Target, the addiction module toxin RelE from Pseudomonadota: MTWTVTFYNTKVERETLALPTGVLAGFIRIAELIEEFGPDLGRPHTAPLGDGLYEIRAKGLEGIARSIFCIARGREVIILLTAIKKTRSLPARRITLAKQRKTTVQNNDETNHINRV

Starting binder, a 69-residue minibinder: EDEEERRELRKLFQEFIQKFREAFREMEEKGITDPRALDKEAVKLVEEFKKRVEEILKKFEEMRKAEQQ

Predicted starting complex, target first:
């Protein structure tokens, strides 16, 4: 059974696809590994952030991008936001946004689960 | 947002995940471990991917402009 990596919305997808070429290649490679093996890849690729949030670290010649994701029912990983960061931690504002988007995903999961699709 | 645009972008993203898997599997089977060769292949694939993303975005931008007539 395979996993699927998706994006919270088109804006998140465009932001992620706008990453520099080498960093984006790293991101796609990690997404491929997640789809094959699941999101618990471990360092240096993924790590938990707490509260049901996880981080992808995509490296390339241009730097490092950090993407926050949550896990939805049906073996789905949803990318909630992506940023290029030089520090170890994301700003609190970004974490708050990711939590809000996770809650929206979880509400949609509950509705879909109830409706059985 | 346009449901058709999201679906096409999602489909394209999944297509390129598969292309990465196939390309890196093939290089591993051939014993290619040179980082420069791996980087060159990854860059080639991403450049193709970005071009196709731009085509999709332009297609739907033009459709939205026509609808706003």

The site spans a target strand around Val5 and Phe7 and neighboring helices, where nonpolar Leu17, Leu24, Phe27 and Ile28 are accompanied by charged Glu13, Arg14, Glu32 and Glu35. Two binder helices lie against it. All structures and binding outcomes here are computed predictions, and none comes from an experiment. Each mutant carries substitutions in the binder and is compared with its parent, the best design so far.

## Mutant 1

Phe13 to Val sharply decreases predicted affinity. In the parent, this helix 1 ring rests against target Val5, Phe7 and Phe27, while the mutant has no reliably modelled pose. Valine is probably too short to fill that hydrophobic patch.

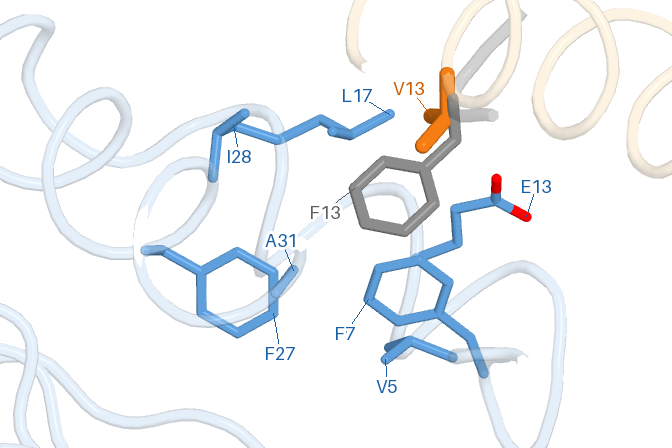
Phe13 to Val near target Val5, Phe7 and Phe27, with the old side chain gray, the new one orange and target residues blue. Only one of the repeated predictions is pictured each time, with dashes for its possible hydrogen bonds; the text follows the consensus of the predictions, so the two can differ.

## Mutant 2

With Gln14 to Val, Lys50 to Met and Leu57 to Asp, predicted binding is reduced. Val14 loses the hydrogen bonds to target Glu35 and the Val5 backbone. In helix 2, Met50 trades a hydrogen bond to the target Leu19 backbone for contact with target Leu17, and Asp57 replaces packing against target Arg14 with a salt bridge. The lost hydrogen bonds may outweigh the gains, though no substitution is isolated.

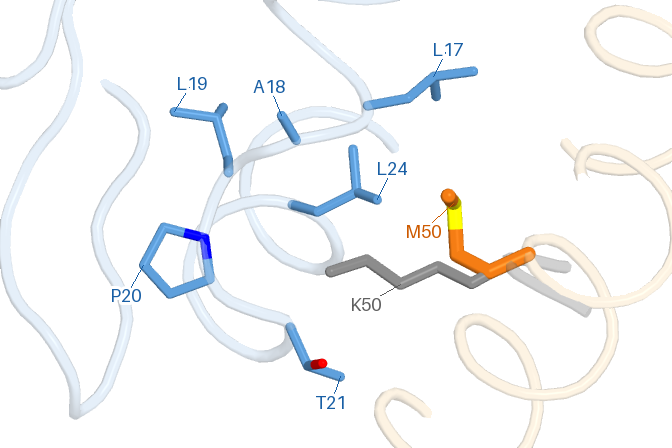
Lys50 to Met near target Leu17, Leu19 and Leu24.

## Mutant 3

Glu1 to Lys and Val46 to Ile together decrease predicted affinity. Position 1 makes no lasting target contact in either form. Ile46, in helix 2, still meets target Thr21, Leu24 and Ala25, and both it and binder Phe13 now reach target Ile28. Added contact need not mean a better fit.

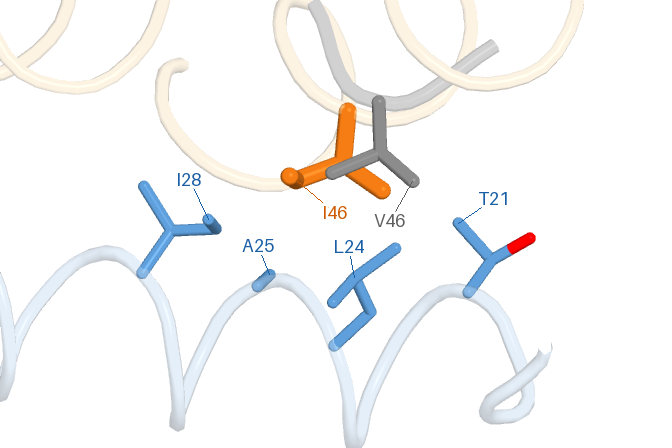
Val46 to Ile among target Thr21, Leu24, Ala25 and Ile28.

## Mutant 4

Val46 to Asp greatly reduces predicted binding. The valine sits against target Thr21, Leu24 and Ala25, but with aspartate the binder cannot be placed with confidence. The likely cost is stripping water from a carboxylate on a largely nonpolar surface.

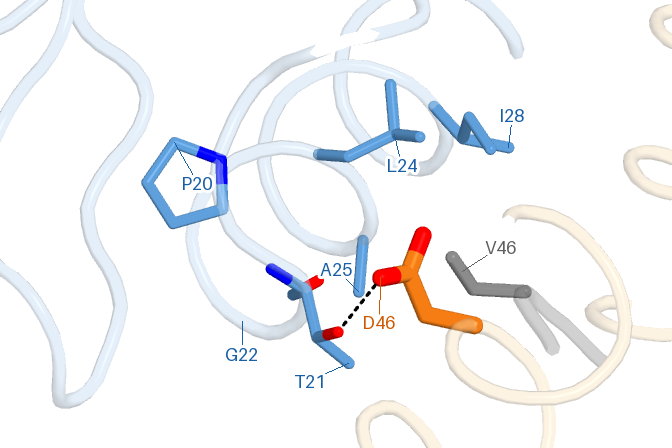
Val46 to Asp beside target Thr21, Leu24 and Ala25.

## Mutant 5

Combining Glu1 to Tyr, Val46 to Tyr and Val53 to Phe brings a large decrease in predicted affinity. No dependable complex emerges. In the parent, Val46 lies against target Leu24 and its neighbors, and Val53 against target Leu17. Aromatic rings may crowd this face of helix 2, but the effects cannot be separated.

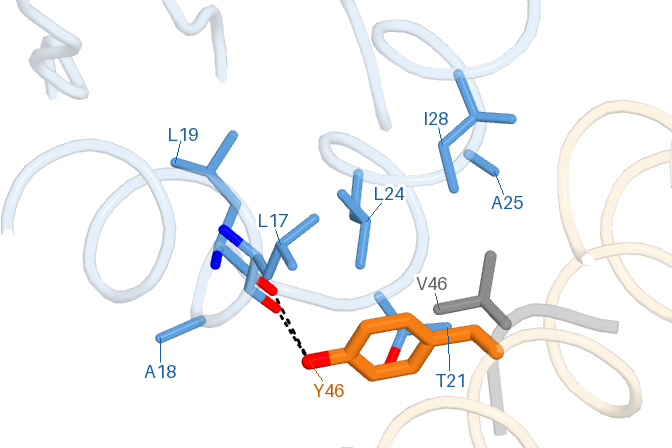
Val46 to Tyr near target Thr21, Leu24 and Ile28.

## Mutant 6

With Glu1 to Gln, Arg6 to Phe and Phe49 to Ile, predicted binding is improved. In helix 1, Arg6 only grazes the target, whereas Phe6 lies against target Phe7, Asn9 and Thr10. In helix 2, Ile49 keeps target Ile28 but gives up target Leu17 and Leu24, and binder Lys50 gains a hydrogen bond to the Leu17 backbone. Gln1 has no stable contact. The new aromatic packing plausibly contributes, but the gain belongs to the set, and this mutant becomes the parent.

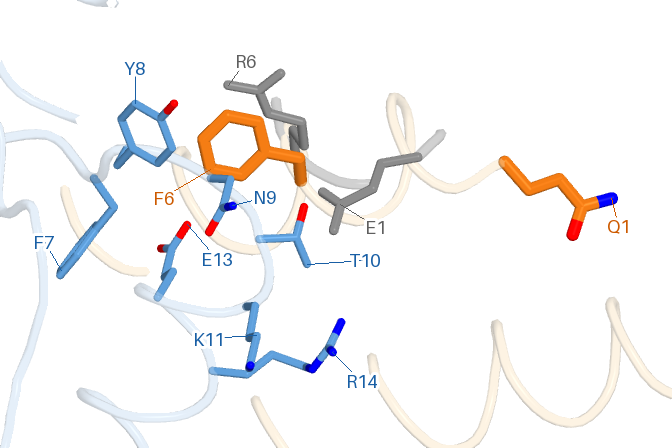
Arg6 to Phe and Glu1 to Gln, with target Phe7, Asn9 and Thr10.

## Mutant 7

Ile17 to Glu decreases predicted affinity steeply. The helix 1 isoleucine covers target Ala31, Glu32 and Glu35, and glutamate puts a negative charge close to that Glu35. Repulsion may unsettle the neighbors too: binder Phe13 loses target Val5 and Leu17, and binder Gln14 loses its hydrogen bond to the target strand.

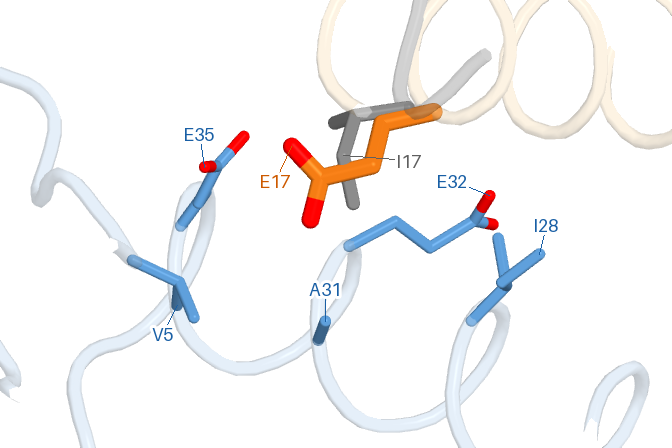
Ile17 to Glu facing target Ala31, Glu32 and Glu35.

## Mutant 8

Leu9 to Ile paired with Val43 to Phe reduces predicted binding. Ile9 still touches target Glu13, and Phe43 reaches target Gly22 as well as Thr21. Binder Arg10 gains polar contacts with target Thr6 and Glu76, while binder Lys50 loses its bond to the target Leu17 backbone. These mixed changes do not clearly explain the result.

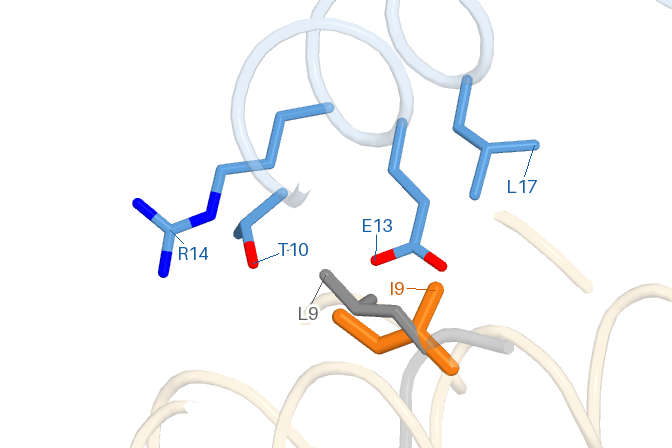
Leu9 to Ile near target Glu13, Arg14 and Leu17.

## Mutant 9

For Leu9 to Tyr with Ile17 to Tyr, predicted binding is strongly reduced. The parent's aliphatic side chains sit against target Glu13 and around target Ala31, respectively, and the mutant finds no convincing pose. One or both tyrosines may be too bulky for helix 1 to settle.

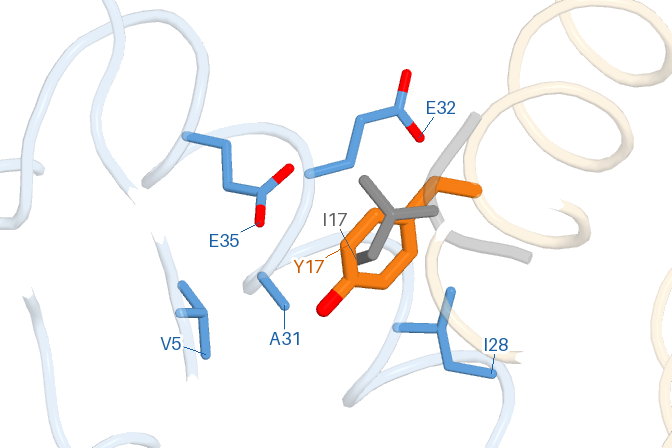
Ile17 to Tyr near target Ala31, Glu32 and Glu35.

## Mutant 10

Arg10 to Gln increases predicted affinity. Both residues bond to target Glu13 through their own backbone in helix 1, but glutamine also rests on target Thr6 and hydrogen bonds to it and to the target Val5 backbone. A shorter, neutral amide that both donates and accepts seems well matched to this strand. Elsewhere, binder Phe6 reaches target His113, and binder Arg25 forms a salt bridge with target Glu36. This mutant is the new parent.

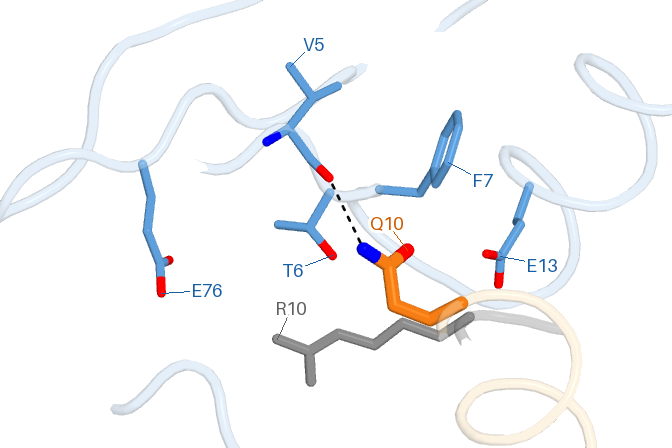
Arg10 to Gln beside target Val5, Thr6 and Glu13.

## Mutant 11

Together, Gln10 to Arg, Gln14 to Lys and Lys50 to Ile reduce predicted binding. The hydrogen bonds from both glutamines to the target strand disappear, as does that from Lys50 to the target Leu19 backbone. Reversing the previous gain probably costs something, while the share of the other substitutions is unresolved.

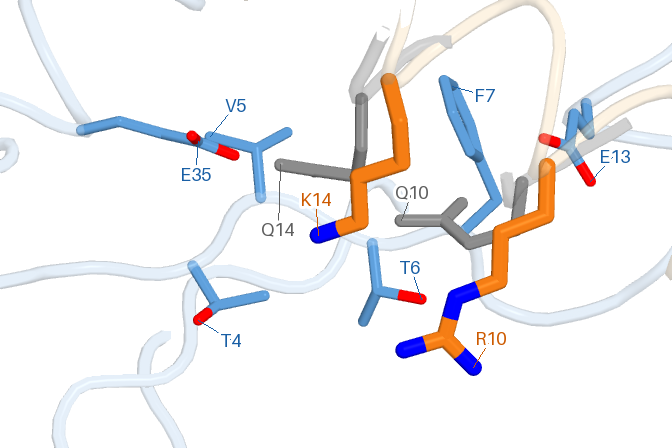
Gln10 to Arg and Gln14 to Lys, with target Val5, Thr6 and Glu35.

## Mutant 12

Val46 to Ile, now on its own, decreases predicted affinity. As in mutant 3, isoleucine keeps the valine's partners and adds target Ile28. No lost contact accounts for the result, so the space may simply fit valine too closely to take an extra carbon comfortably.

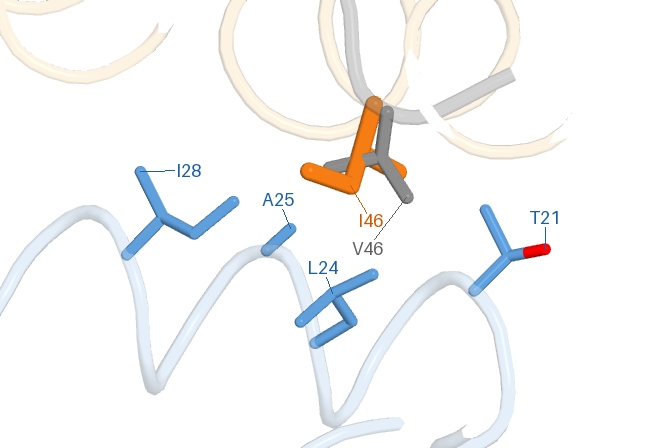
Val46 to Ile against target Thr21, Leu24, Ala25 and Ile28.

## Mutant 13

With Phe20 to Tyr, predicted binding is reduced. The helix 1 ring stays on target Ile28 and Arg29 but leaves target Ala25. The added hydroxyl finds no hydrogen bond on the target and may push the ring out of its preferred position.

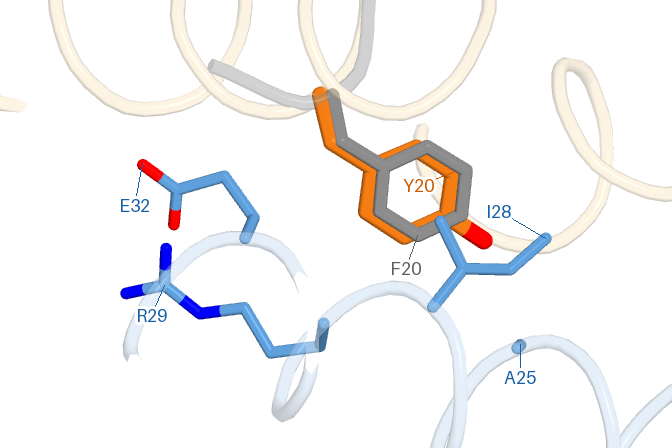
Phe20 to Tyr near target Ala25, Ile28 and Arg29.

## Mutant 14

Phe6 to Lys causes a large decrease in predicted affinity. The ring spans target Phe7, Asn9, Thr10, Glu13 and His113, of which lysine keeps only Thr10. Binder Gln10 also loses its hydrogen bond to target Thr6. Like arginine earlier, a flexible cation seems a poor replacement for a broad, flat ring.

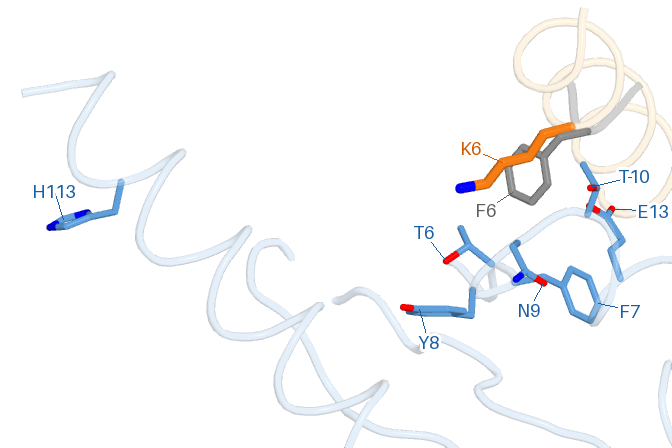
Phe6 to Lys among target Phe7, Asn9, Thr10 and His113.

## Mutant 15

Leu9 to Asn reduces predicted binding. Asparagine still touches target Glu13 and Leu17, although the salt bridge from binder Arg25 to target Glu36 is lost. A polar amide is probably a poorer partner for target Leu17 than a hydrocarbon side chain.

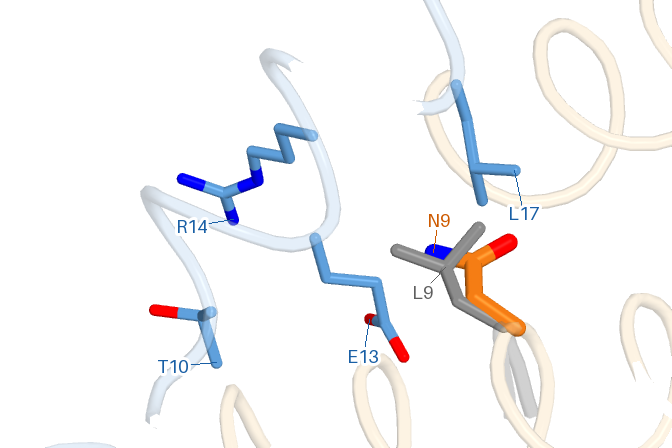
Leu9 to Asn beside target Glu13 and Leu17.

## Mutant 16

With Phe6 to Thr, Gln10 to Arg and Ala42 to Trp, predicted affinity decreases sharply. Thr6 hydrogen bonds to target Thr10 but lacks the ring's broad packing, and Arg10 forfeits the bonds to the target strand. Trp42, like alanine, only brushes target Ala25. Mutants 10 and 14 suggest that positions 6 and 10 both contribute to the loss.

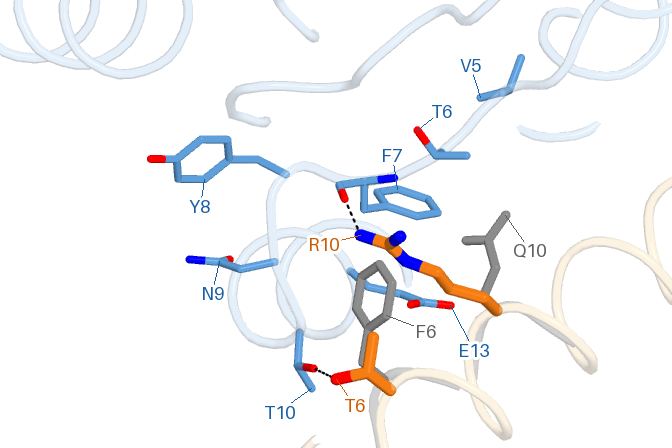
Phe6 to Thr and Gln10 to Arg near target Val5, Thr6, Phe7 and Thr10.

## Mutant 17

Phe16 to Tyr with Asp39 to Glu improves predicted binding. Either ring at position 16 in helix 1 only skims target Ile28, and position 39 in helix 2 has no persistent target contact. Binder Asp2 gains a hydrogen bond to target Thr10, while binder Arg25 loses its salt bridge. The contacts leave the gain largely unexplained. Both substitutions are kept.

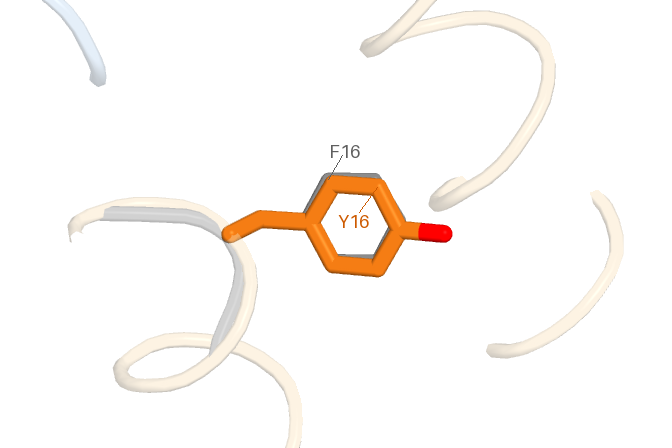
Phe16 to Tyr, with no target residue near enough to be drawn.

## The best design

Mutant 17 is the best overall, with predicted binding greatly improved over the start. It carries Glu1 to Gln, Arg6 to Phe, Arg10 to Gln, Phe16 to Tyr, Asp39 to Glu and Phe49 to Ile.

Final sequence: QDEEEFRELQKLFQEYIQKFREAFREMEEKGITDPRALEKEAVKLVEEIKKRVEEILKKFEEMRKAEQQ

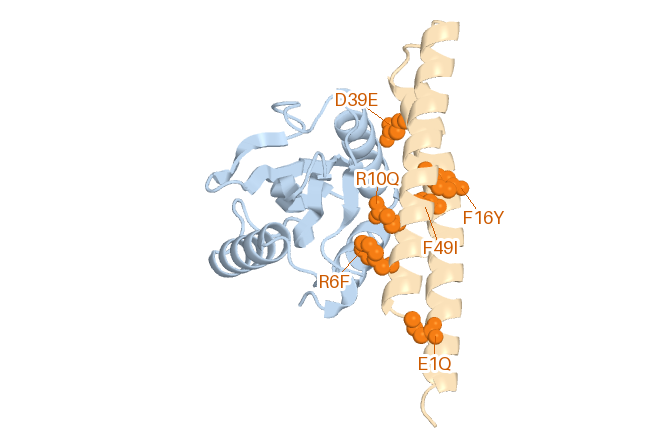
The final complex, with the target pale blue, the binder pale orange and side chains that differ from the start as orange spheres.

## What the target wants

The predictions favor an interface carried largely by binder helix 1. They prefer phenylalanine at positions 6 and 13, around target Phe7, and at position 20, on target Ile28. Leu9 and Ile17 supply aliphatic packing, and Gln10 hydrogen bonds to the target strand. On helix 2, position 46 does best with small, nonpolar valine. Binder Gln14 and Lys50 also bond to the target backbone and appear worth keeping, though they are only changed in combinations.

The predictions disfavor acidic residues at binder positions 17 and 46, loss of the ring at 6 or 13, added polarity at 9 or 20, and extra bulk at 46 and possibly at 9, 17 or 53. Matching side-chain size and polarity to the local surface appears to matter more than touching more of it.